# Reshaping a nanobody's interface with a ferredoxin

The target was the ferredoxin subunit of a non-heme iron oxygenase.

Target sequence: MPDECTETDRFVAVAAETEVPEKGLACFDVEGVGIVLCRFRDQVFALENQCSHALASFDEGRLRGNRIMCPLHGATFDIRDGSCTGAPASRPIRSFPVRVRNGLIEIGLPTGH

Starting nanobody, numbered sequentially along the chain: EVQLQASGGGLVQAGGSLRLSCAASGSDFTIFLMAWYRQSPGKERELVAKSAGGITSYADSVKGRFTISNDAAKNTVDLQMNSLKPEDTAVYYCNALAYYPRGGYRSPEEVWGQGTQVTVSS

Backbone model:
């Protein structure tokens, strides 16, 4: 889901920058929202931590370039926007704005219910 | 639940030094950021110093005079305040970002300690 569809975002702290090394993944529960953080080419990305194909999380997933792979059936998604990039993925996953400030990774979450 | 206890405040003359200390206690938490804020009468609370992942940062008004240091193993953070000025008079608050476990994941939460008064007389 493009983050351009959110009405309002507020940034919330999730992790120290060092917890997401290059080509690494880290998973969190942020205010009830499952989040996977990943880093590629020194940029941090945030996606919904649930593969849209199955209910699997990306805890045991892999990062291959700009793609994150679900560990169950190998569905892949673009880390920049959550769009499908490889079967069996058929629905995108949410992506979230990321801001890195003074060693701290923050993500934008909607303020509405 | 994580609780933060700040100590070390008091009355000091301009040019003097104080060392504030903040200790985190509780169960099943992991601190990933510790910080000091201050609030002067009639002003909003402002960040003084923070430490996260080995990276420290300071408000411009305290650079070169204040030093934050932390011991992640003991979950403590200290603020060494040197060359104190009357403008540094404020209530100082310890702040932390910590992970609690939630549904098998780390869930970040913010915690505030009670304030400790620092008064710098001229």
């Amino acid at each position: 889901m493009p983050d351009e569809c959110t009405e309002t975002d507020r940034f919330v702290a999730v992790a120290a920058e060092t917890e997401v090394p290059e080509k690494g993944l880290a998973c969190f529960d942020v205010e009830g929202v499952g989040i996977v953080l990943c880093r590629f080419r020194d940029q941090v990305f945030a996606l919904e931590n649930q593969c849209s194909h199955a209910l699997a999380s990306f805890d045991e997933g892999r990062l291959r370039g700009n793609r994150i792979m679900c560990p169950l059936h190998g569905a892949t998604f673009d880390i920049r926007d959550g769009s499908c990039t490889g079967a069996p993925a058929s629905r995108p996953i949410r992506s979230f704005p990321v801001r890195v400030r003074n060693g701290l990774i923050e993500i934008g979450l909607p303020t509405g219910h | 639940e994580v609780q933060l206890q700040a100590s070390g405040g008091g009355l000091v003359q301009a040019g003097g030094s104080l060392r504030l200390s903040c200790a985190a206690s509780g169960s099943d938490f992991t601190i990933f950021l510790m910080a000091w804020y201050r609030q002067s009468p009639g002003k909003e609370r402002e960040l003084v110093a923070k430490s996260a992942g080995g990276i420290t940062s300071y408000a411009d008004s305290v650079k070169g005079r204040f030093t934050i240091s932390n011991d992640a193993a003991k979950n403590t953070v200290d603020l060494q305040m040197n060359s104190l000025k009357p403008e540094d008079t404020a209530v100082y608050y310890c702040n932390a970002l910590a992970y609690y476990p939630r549904g098998g994941y780390r869930s970040p939460e913010e915690v505030w300690g009670q304030g400790t008064q620092v008064t710098v007389s001229s």

All structures and effects on binding described here were computational predictions, not measurements.

## Mutant 1: S107T

The first substitution was S107T, in the nanobody's CDR3 loop, where serine lay against target D29 and hydrogen-bonded to its backbone. It was predicted to hurt binding severely. The mutant could not be placed reliably on the target, leaving the cost of one extra methyl group unexplained.

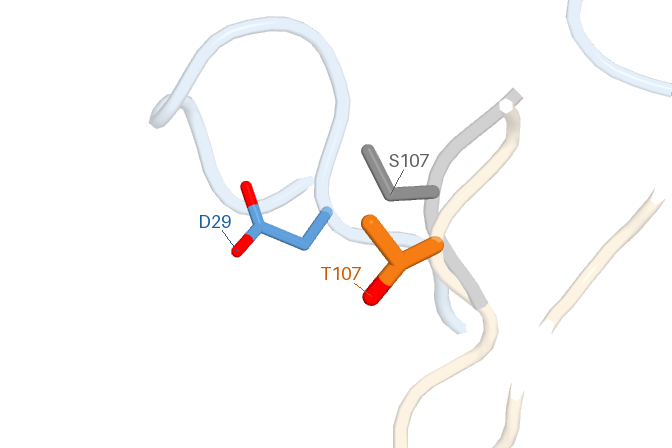
S107T beside target D29, with the old side chain in gray, the new one in orange and target residues in blue. Dashes in these pictures mark polar contacts in a single prediction; the text goes by what most predictions agree on, which may be fewer bonds.

## Mutant 2: A52K/Y105S

Nanobody A52, in CDR2, had no steady contact, whereas Y105, in CDR3, rested against target C27, F28, D29 and D59 and hydrogen-bonded to target S57 and D59. Given A52K/Y105S, the mutant was expected to fall far short of the starting design. No dependable complex emerged. Losing the ring was a plausible cause, although the lysine may also have contributed.

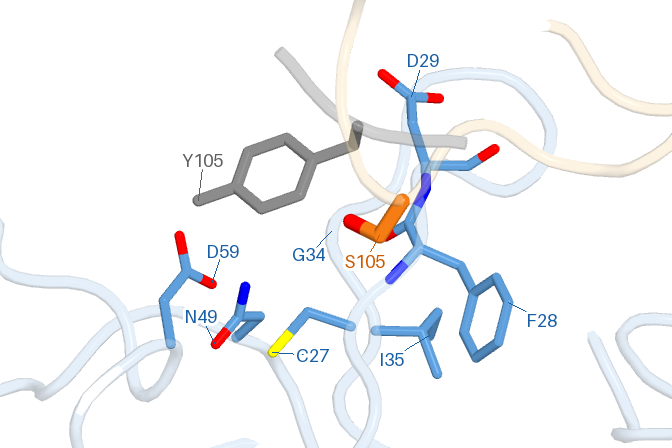
Y105S laid onto the earlier design's pose, with target C27, F28, D29, G34, I35, N49 and D59.

## Mutant 3: Y105K

Y105K put a positive charge where the tyrosine had met target F28 and the acidic D29 and D59. It was strongly unfavorable for predicted binding, and the nanobody's placement became uncertain. Complementary charge on a flexible chain apparently could not replace a broad, rigid ring.

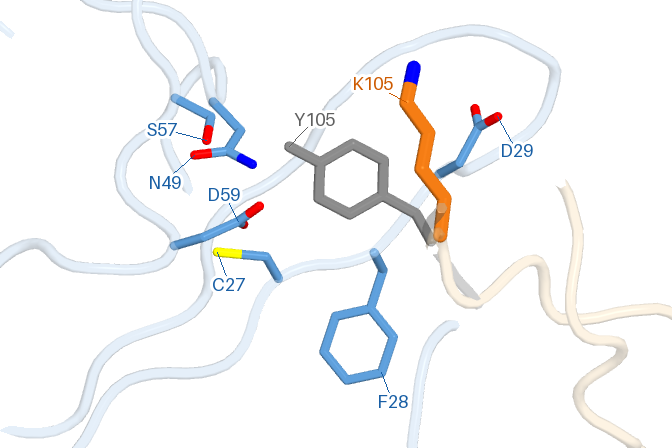
Y105K with target C27, F28, D29, N49, S57 and D59.

## Mutant 4: Y105F

Y105F kept the ring that lay against target C27 and F28, removing only its hydroxyl. For modelled binding, this was harmful, though less so than lysine. Again there was no reliable pose. The comparison suggested that both ring and hydroxyl mattered, the latter perhaps through the hydrogen bonds to target S57 and D59.

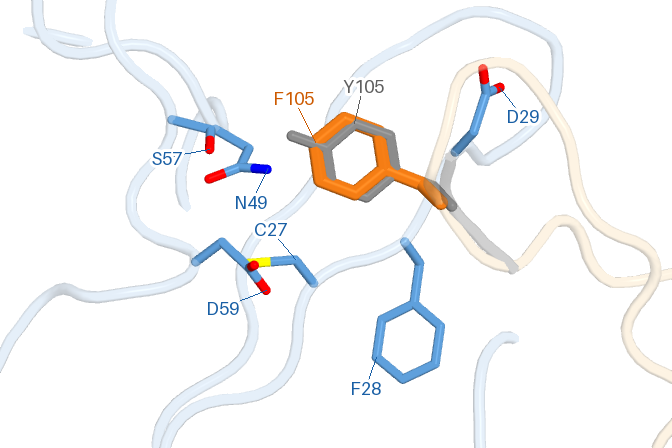
Y105F with target C27, F28, D29, N49, S57 and D59.

## Mutant 5: Y99H

Next came Y99H in CDR3. The tyrosine touched target E19 and F28 and hydrogen-bonded to E19 and the V14 backbone. The substitution was predicted to help binding, making this the best design so far.

Histidine kept the V14 bond and F28 contact, trading E19 for target A15. Nanobody F32 also reached target A16, and nanobody I55 met target N102 and G103, while Y105 lost its packing against target D29. The smaller ring may have let the nanobody settle closer while preserving the backbone bond.

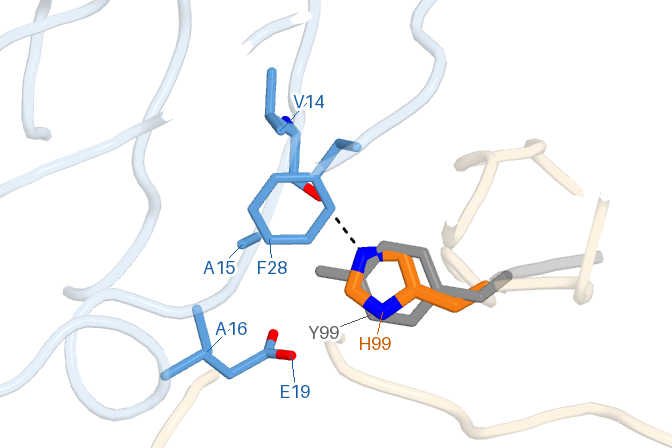
Y99H with target V14, A15, A16, E19 and F28.

## Mutant 6: R106N

R106, in CDR3, formed a salt bridge with target E19, leaned on F28 and paired backbone to backbone with D29. Given R106N, the mutant was expected to bind far less well than the best design so far. No trustworthy pose remained to show why. Possibly the short, polar asparagine supported the F28 packing or backbone pairing poorly.

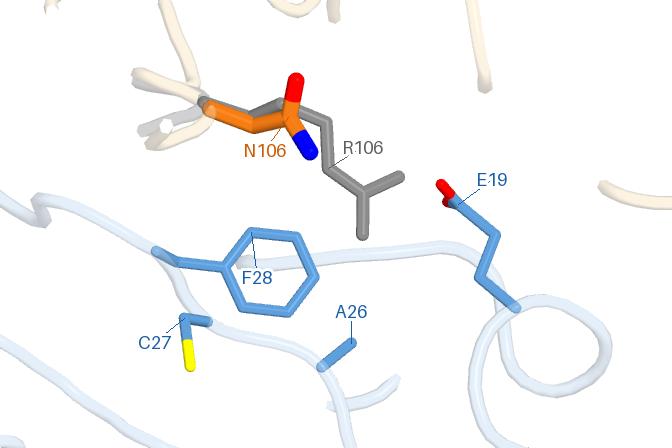
R106N with target E19, A26, C27 and F28.

## Mutant 7: A52V

A52V enlarged a CDR2 alanine that only grazed target N102 and G103. It was favorable for predicted binding and was carried forward with Y99H.

Valine nestled against target A16, G103 and L104, and its two extra methyl groups probably covered more of this largely nonpolar patch. Nanobody S107 gained packing against target D29, while nanobody K50 and I55 lost theirs against target N102 and G103, respectively.

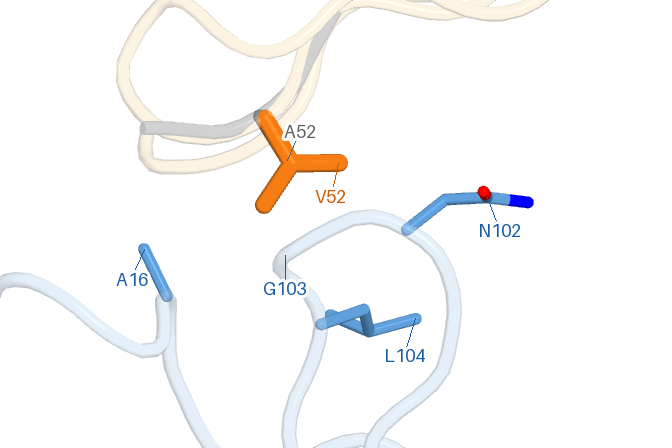
A52V with target A16, N102, G103 and L104.

## Mutant 8: S57T

S57T added a methyl group to the nanobody's own S57, a CDR2 residue resting against target N102. For computed binding, it was essentially inconsequential and was not kept. Threonine only brushed N102, suggesting that close contact here contributed little.

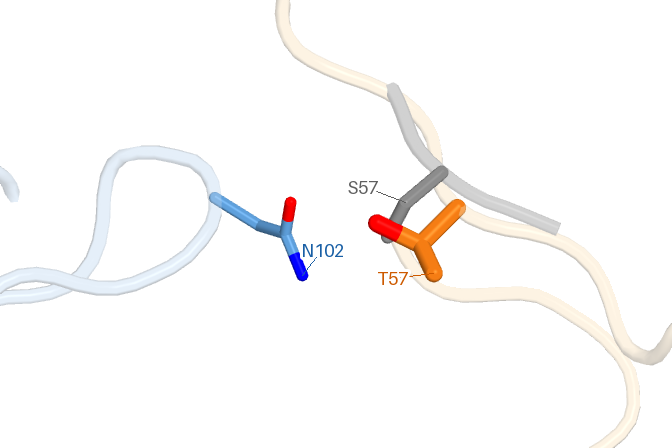
S57T with target N102.

## Mutant 9: D28N

Then came D28N, which removed a negative charge from a CDR1 position with no steady target contact. It made no appreciable difference to predicted binding, so aspartate stayed. Asparagine found no partner either, and the position was probably too remote for its charge to matter.

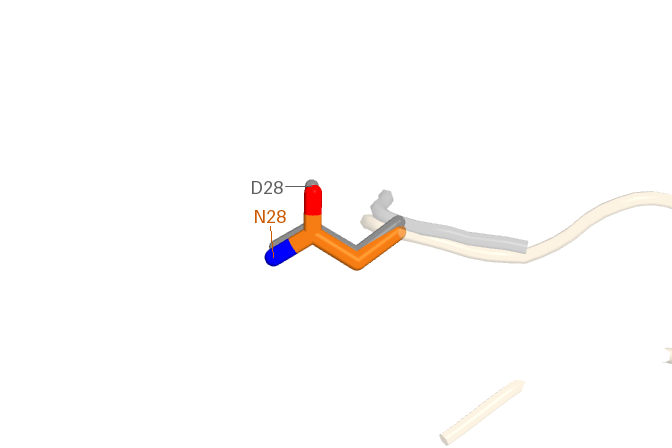
D28N, with no target residue near enough to be drawn.

## Mutant 10: I55V

In the best design so far, I55 of CDR2 only skimmed target N102 and G103. Given I55V, the mutant was expected to bind about equally well, and it was set aside. Valine sat more snugly against both residues, but that contact apparently added little.

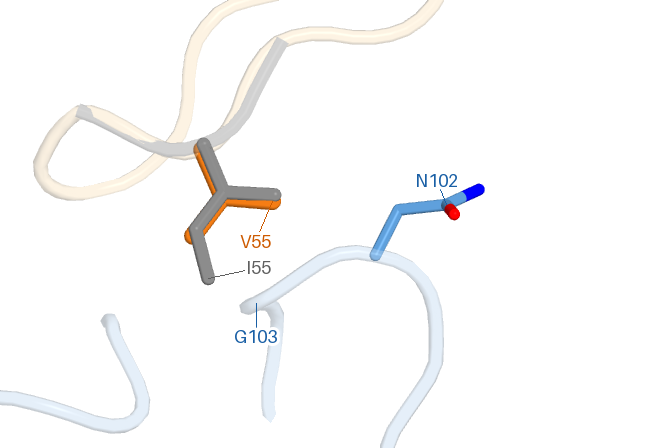
I55V with target N102 and G103.

## Mutant 11: I55K

I55K replaced the same isoleucine, at the edge of target N102 and G103, with a long, charged side chain. It was roughly neutral for predicted binding and was not retained. Lysine formed a salt bridge with target E17. Such pairs often yield little at a surface, because both charges already interact well with water, and that may have applied here.

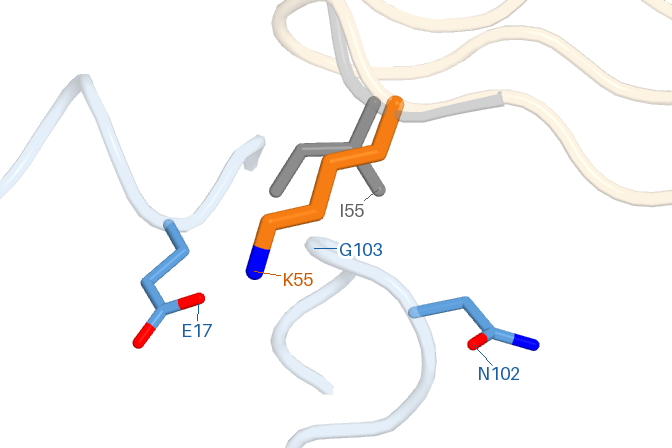
I55K with target E17, N102 and G103.

## Mutant 12: F32P/S107I

F32P/S107I altered two loops. In CDR1, F32 covered target V14, A15, A16 and L104. In CDR3, S107 touched target D29 and hydrogen-bonded to its backbone. For predicted binding, the pair was beneficial, and it joined Y99H and A52V in the best design so far.

The nanobody shifted, leaving P32 against target E19 and I107 in faint contact with target D29. Nanobody L33 reached target G103, and two framework residues engaged target N102, Y37 by a hydrogen bond and L47 by packing. Nanobody V52 left target A16, G103 and L104. The gain may have come from this new seating, but neither substitution could be credited alone.

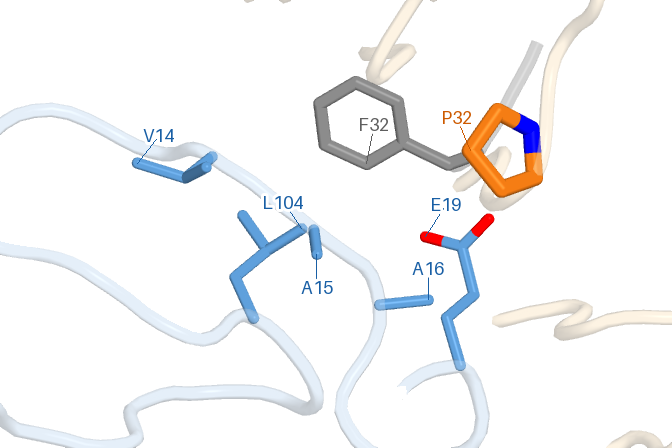
F32P with target V14, A15, A16, E19 and L104.

## Mutant 13: L33I/H99V

L33I/H99V followed. Nanobody L33 lay against target G103 and L104, while H99 touched target A15 and F28 and hydrogen-bonded to the V14 backbone. The pair was predicted to hurt binding badly.

I33 contacted target A16 and L104, but V99 merely grazed target E19. Among other changes, nanobody Y37 lost its bond to target N102, and nanobody L97 left target V14. Valine's side chain cannot hydrogen-bond, which offered a likely explanation, although its effect could not be separated from that of L33I.

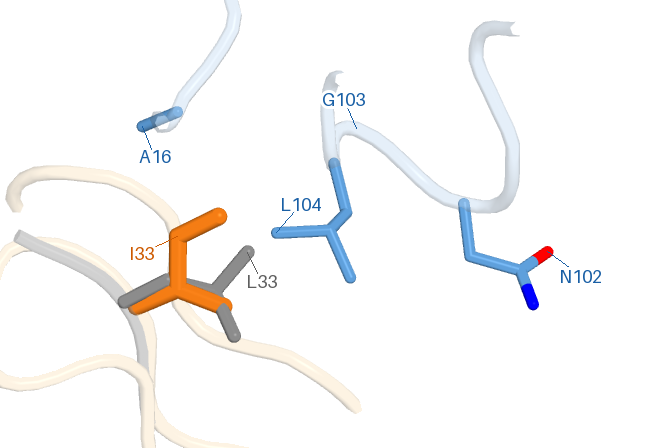
L33I with target A16, N102, G103 and L104.

## Mutant 14: E110D

E110, in CDR3, touched target A13 and sat near the similarly charged target E106. Given E110D, the mutant was expected to fall short of the best design so far.

Aspartate made no steady contact. Nanobody V52 regained target A16, but L33 lost target G103, and Y37 lost its bond to target N102. Glutamate's extra reach seemed to be worth more than any relief from charge repulsion.

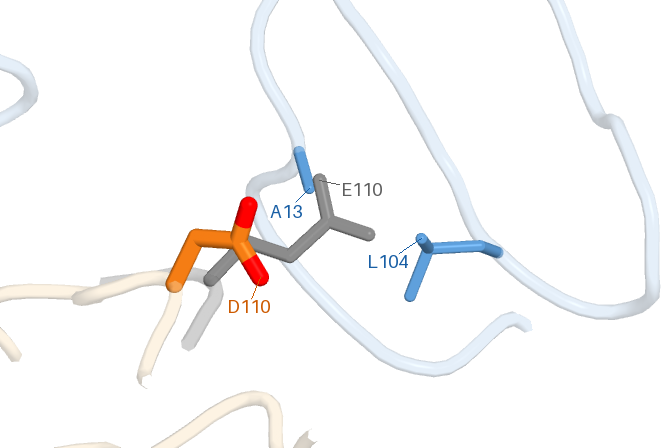
E110D with target A13 and L104.

## Mutant 15: P32L

P32L exchanged the CDR1 proline touching target E19 for a larger, more flexible residue. It was unfavorable for modelled binding.

Leucine still touched E19, and target D29 gained a salt bridge from nanobody R102 and packing from I107. However, nanobody Y105 lost its packing against target F28 and D29, and R106 lost its backbone bond to target C27. Proline's compact, rigid shape may have favored a seating that kept CDR3 aligned with this strand.

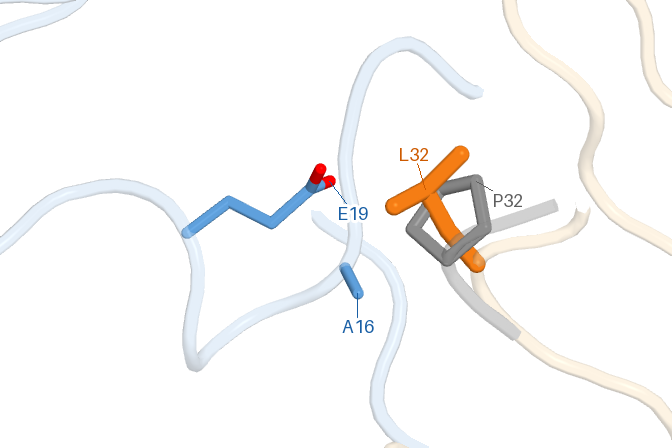
P32L with target A16 and E19.

## Mutant 16: R106Q

R106Q removed the charge from the CDR3 arginine, which formed a salt bridge with target E19, touched F28 and made backbone bonds with C27 and D29. For predicted binding, it was of little consequence, and arginine stayed.

Glutamine preserved all of these except the salt bridge. Backbone pairing and packing therefore seemed more important than charge. Its extra methylene might explain why it fared better than asparagine, though that was tried in an earlier design.

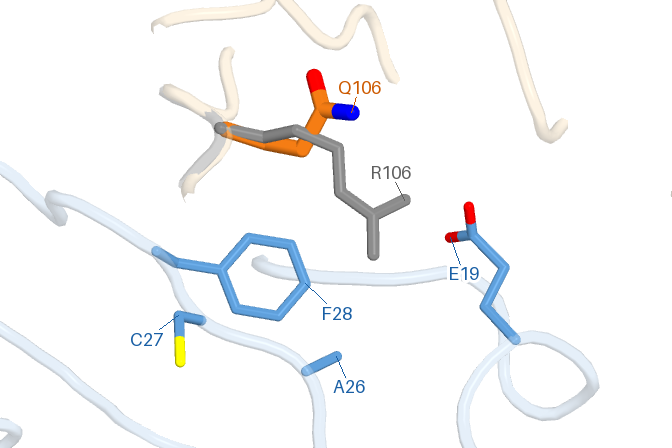
R106Q with target E19, A26, C27 and F28.

## Mutant 17: P32K/L97S

P32K/L97S replaced both the CDR1 proline beside target E19 and a CDR3 leucine spanning target A13, V14, A15 and L104. It was predicted to weaken binding greatly, and no credible placement emerged. Serine probably could not cover that hydrophobic patch, but replacing the proline may have been costly too.

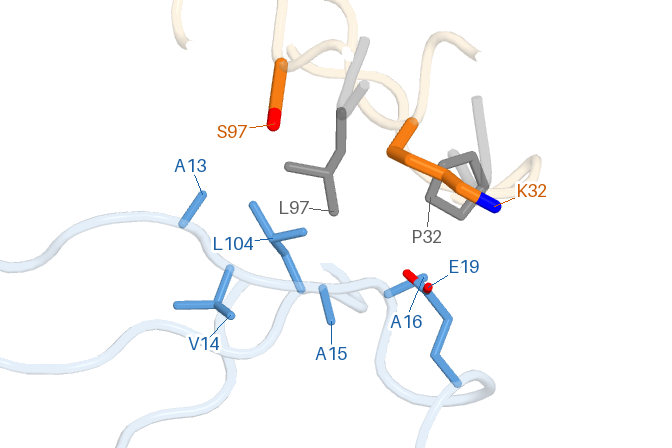
P32K/L97S with target A13, V14, A15, A16, E19 and L104.

## The resulting design

The best design overall carried F32P/A52V/Y99H/S107I. Its interface was modelled with confidence, and it was predicted to bind far better than the starting nanobody.

Final sequence: EVQLQASGGGLVQAGGSLRLSCAASGSDFTIPLMAWYRQSPGKERELVAKSVGGITSYADSVKGRFTISNDAAKNTVDLQMNSLKPEDTAVYYCNALAHYPRGGYRIPEEVWGQGTQVTVSS

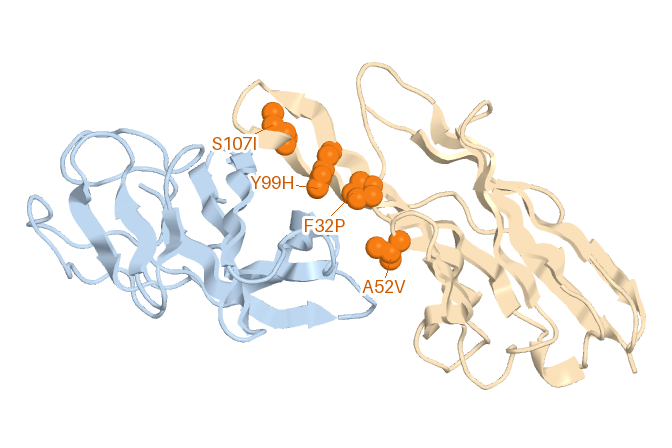
The whole final complex, with the target in pale blue, the nanobody in pale orange and side chains that differ from the start as orange spheres.

## What this target wants from a binder

The predictions favored a CDR3 that engaged two target strands. Along target C27 to V30, this meant tyrosine at nanobody position 105, a long side chain such as arginine or glutamine at 106 with its backbone paired to the strand, and P108 against target F28 and V30. Along target A13 to A15, it meant hydrophobic L97 and a compact hydrogen-bonding ring at 99, where histidine outperformed tyrosine. At 110, glutamate reached target A13 and was preferred to aspartate.

Around this core, the favored design combined proline at 32 with isoleucine at 107. Its L33 covered target G103 and L104, while framework Y37 and L47 met target N102. Valine was preferred to alanine at 52 and ended up against target T18, with nanobody K50 forming a salt bridge to target E17. Nanobody positions 28, 55 and 57 tolerated the substitutions tried.

The predictions argued against replacing Y105, against asparagine at 106 or leucine at 32, and against threonine at 107 in the starting design. The pairs L33I/H99V and P32K/L97S were also strongly disfavored. Overall, they rewarded close packing and hydrogen bonds to the target's backbone more than added salt bridges.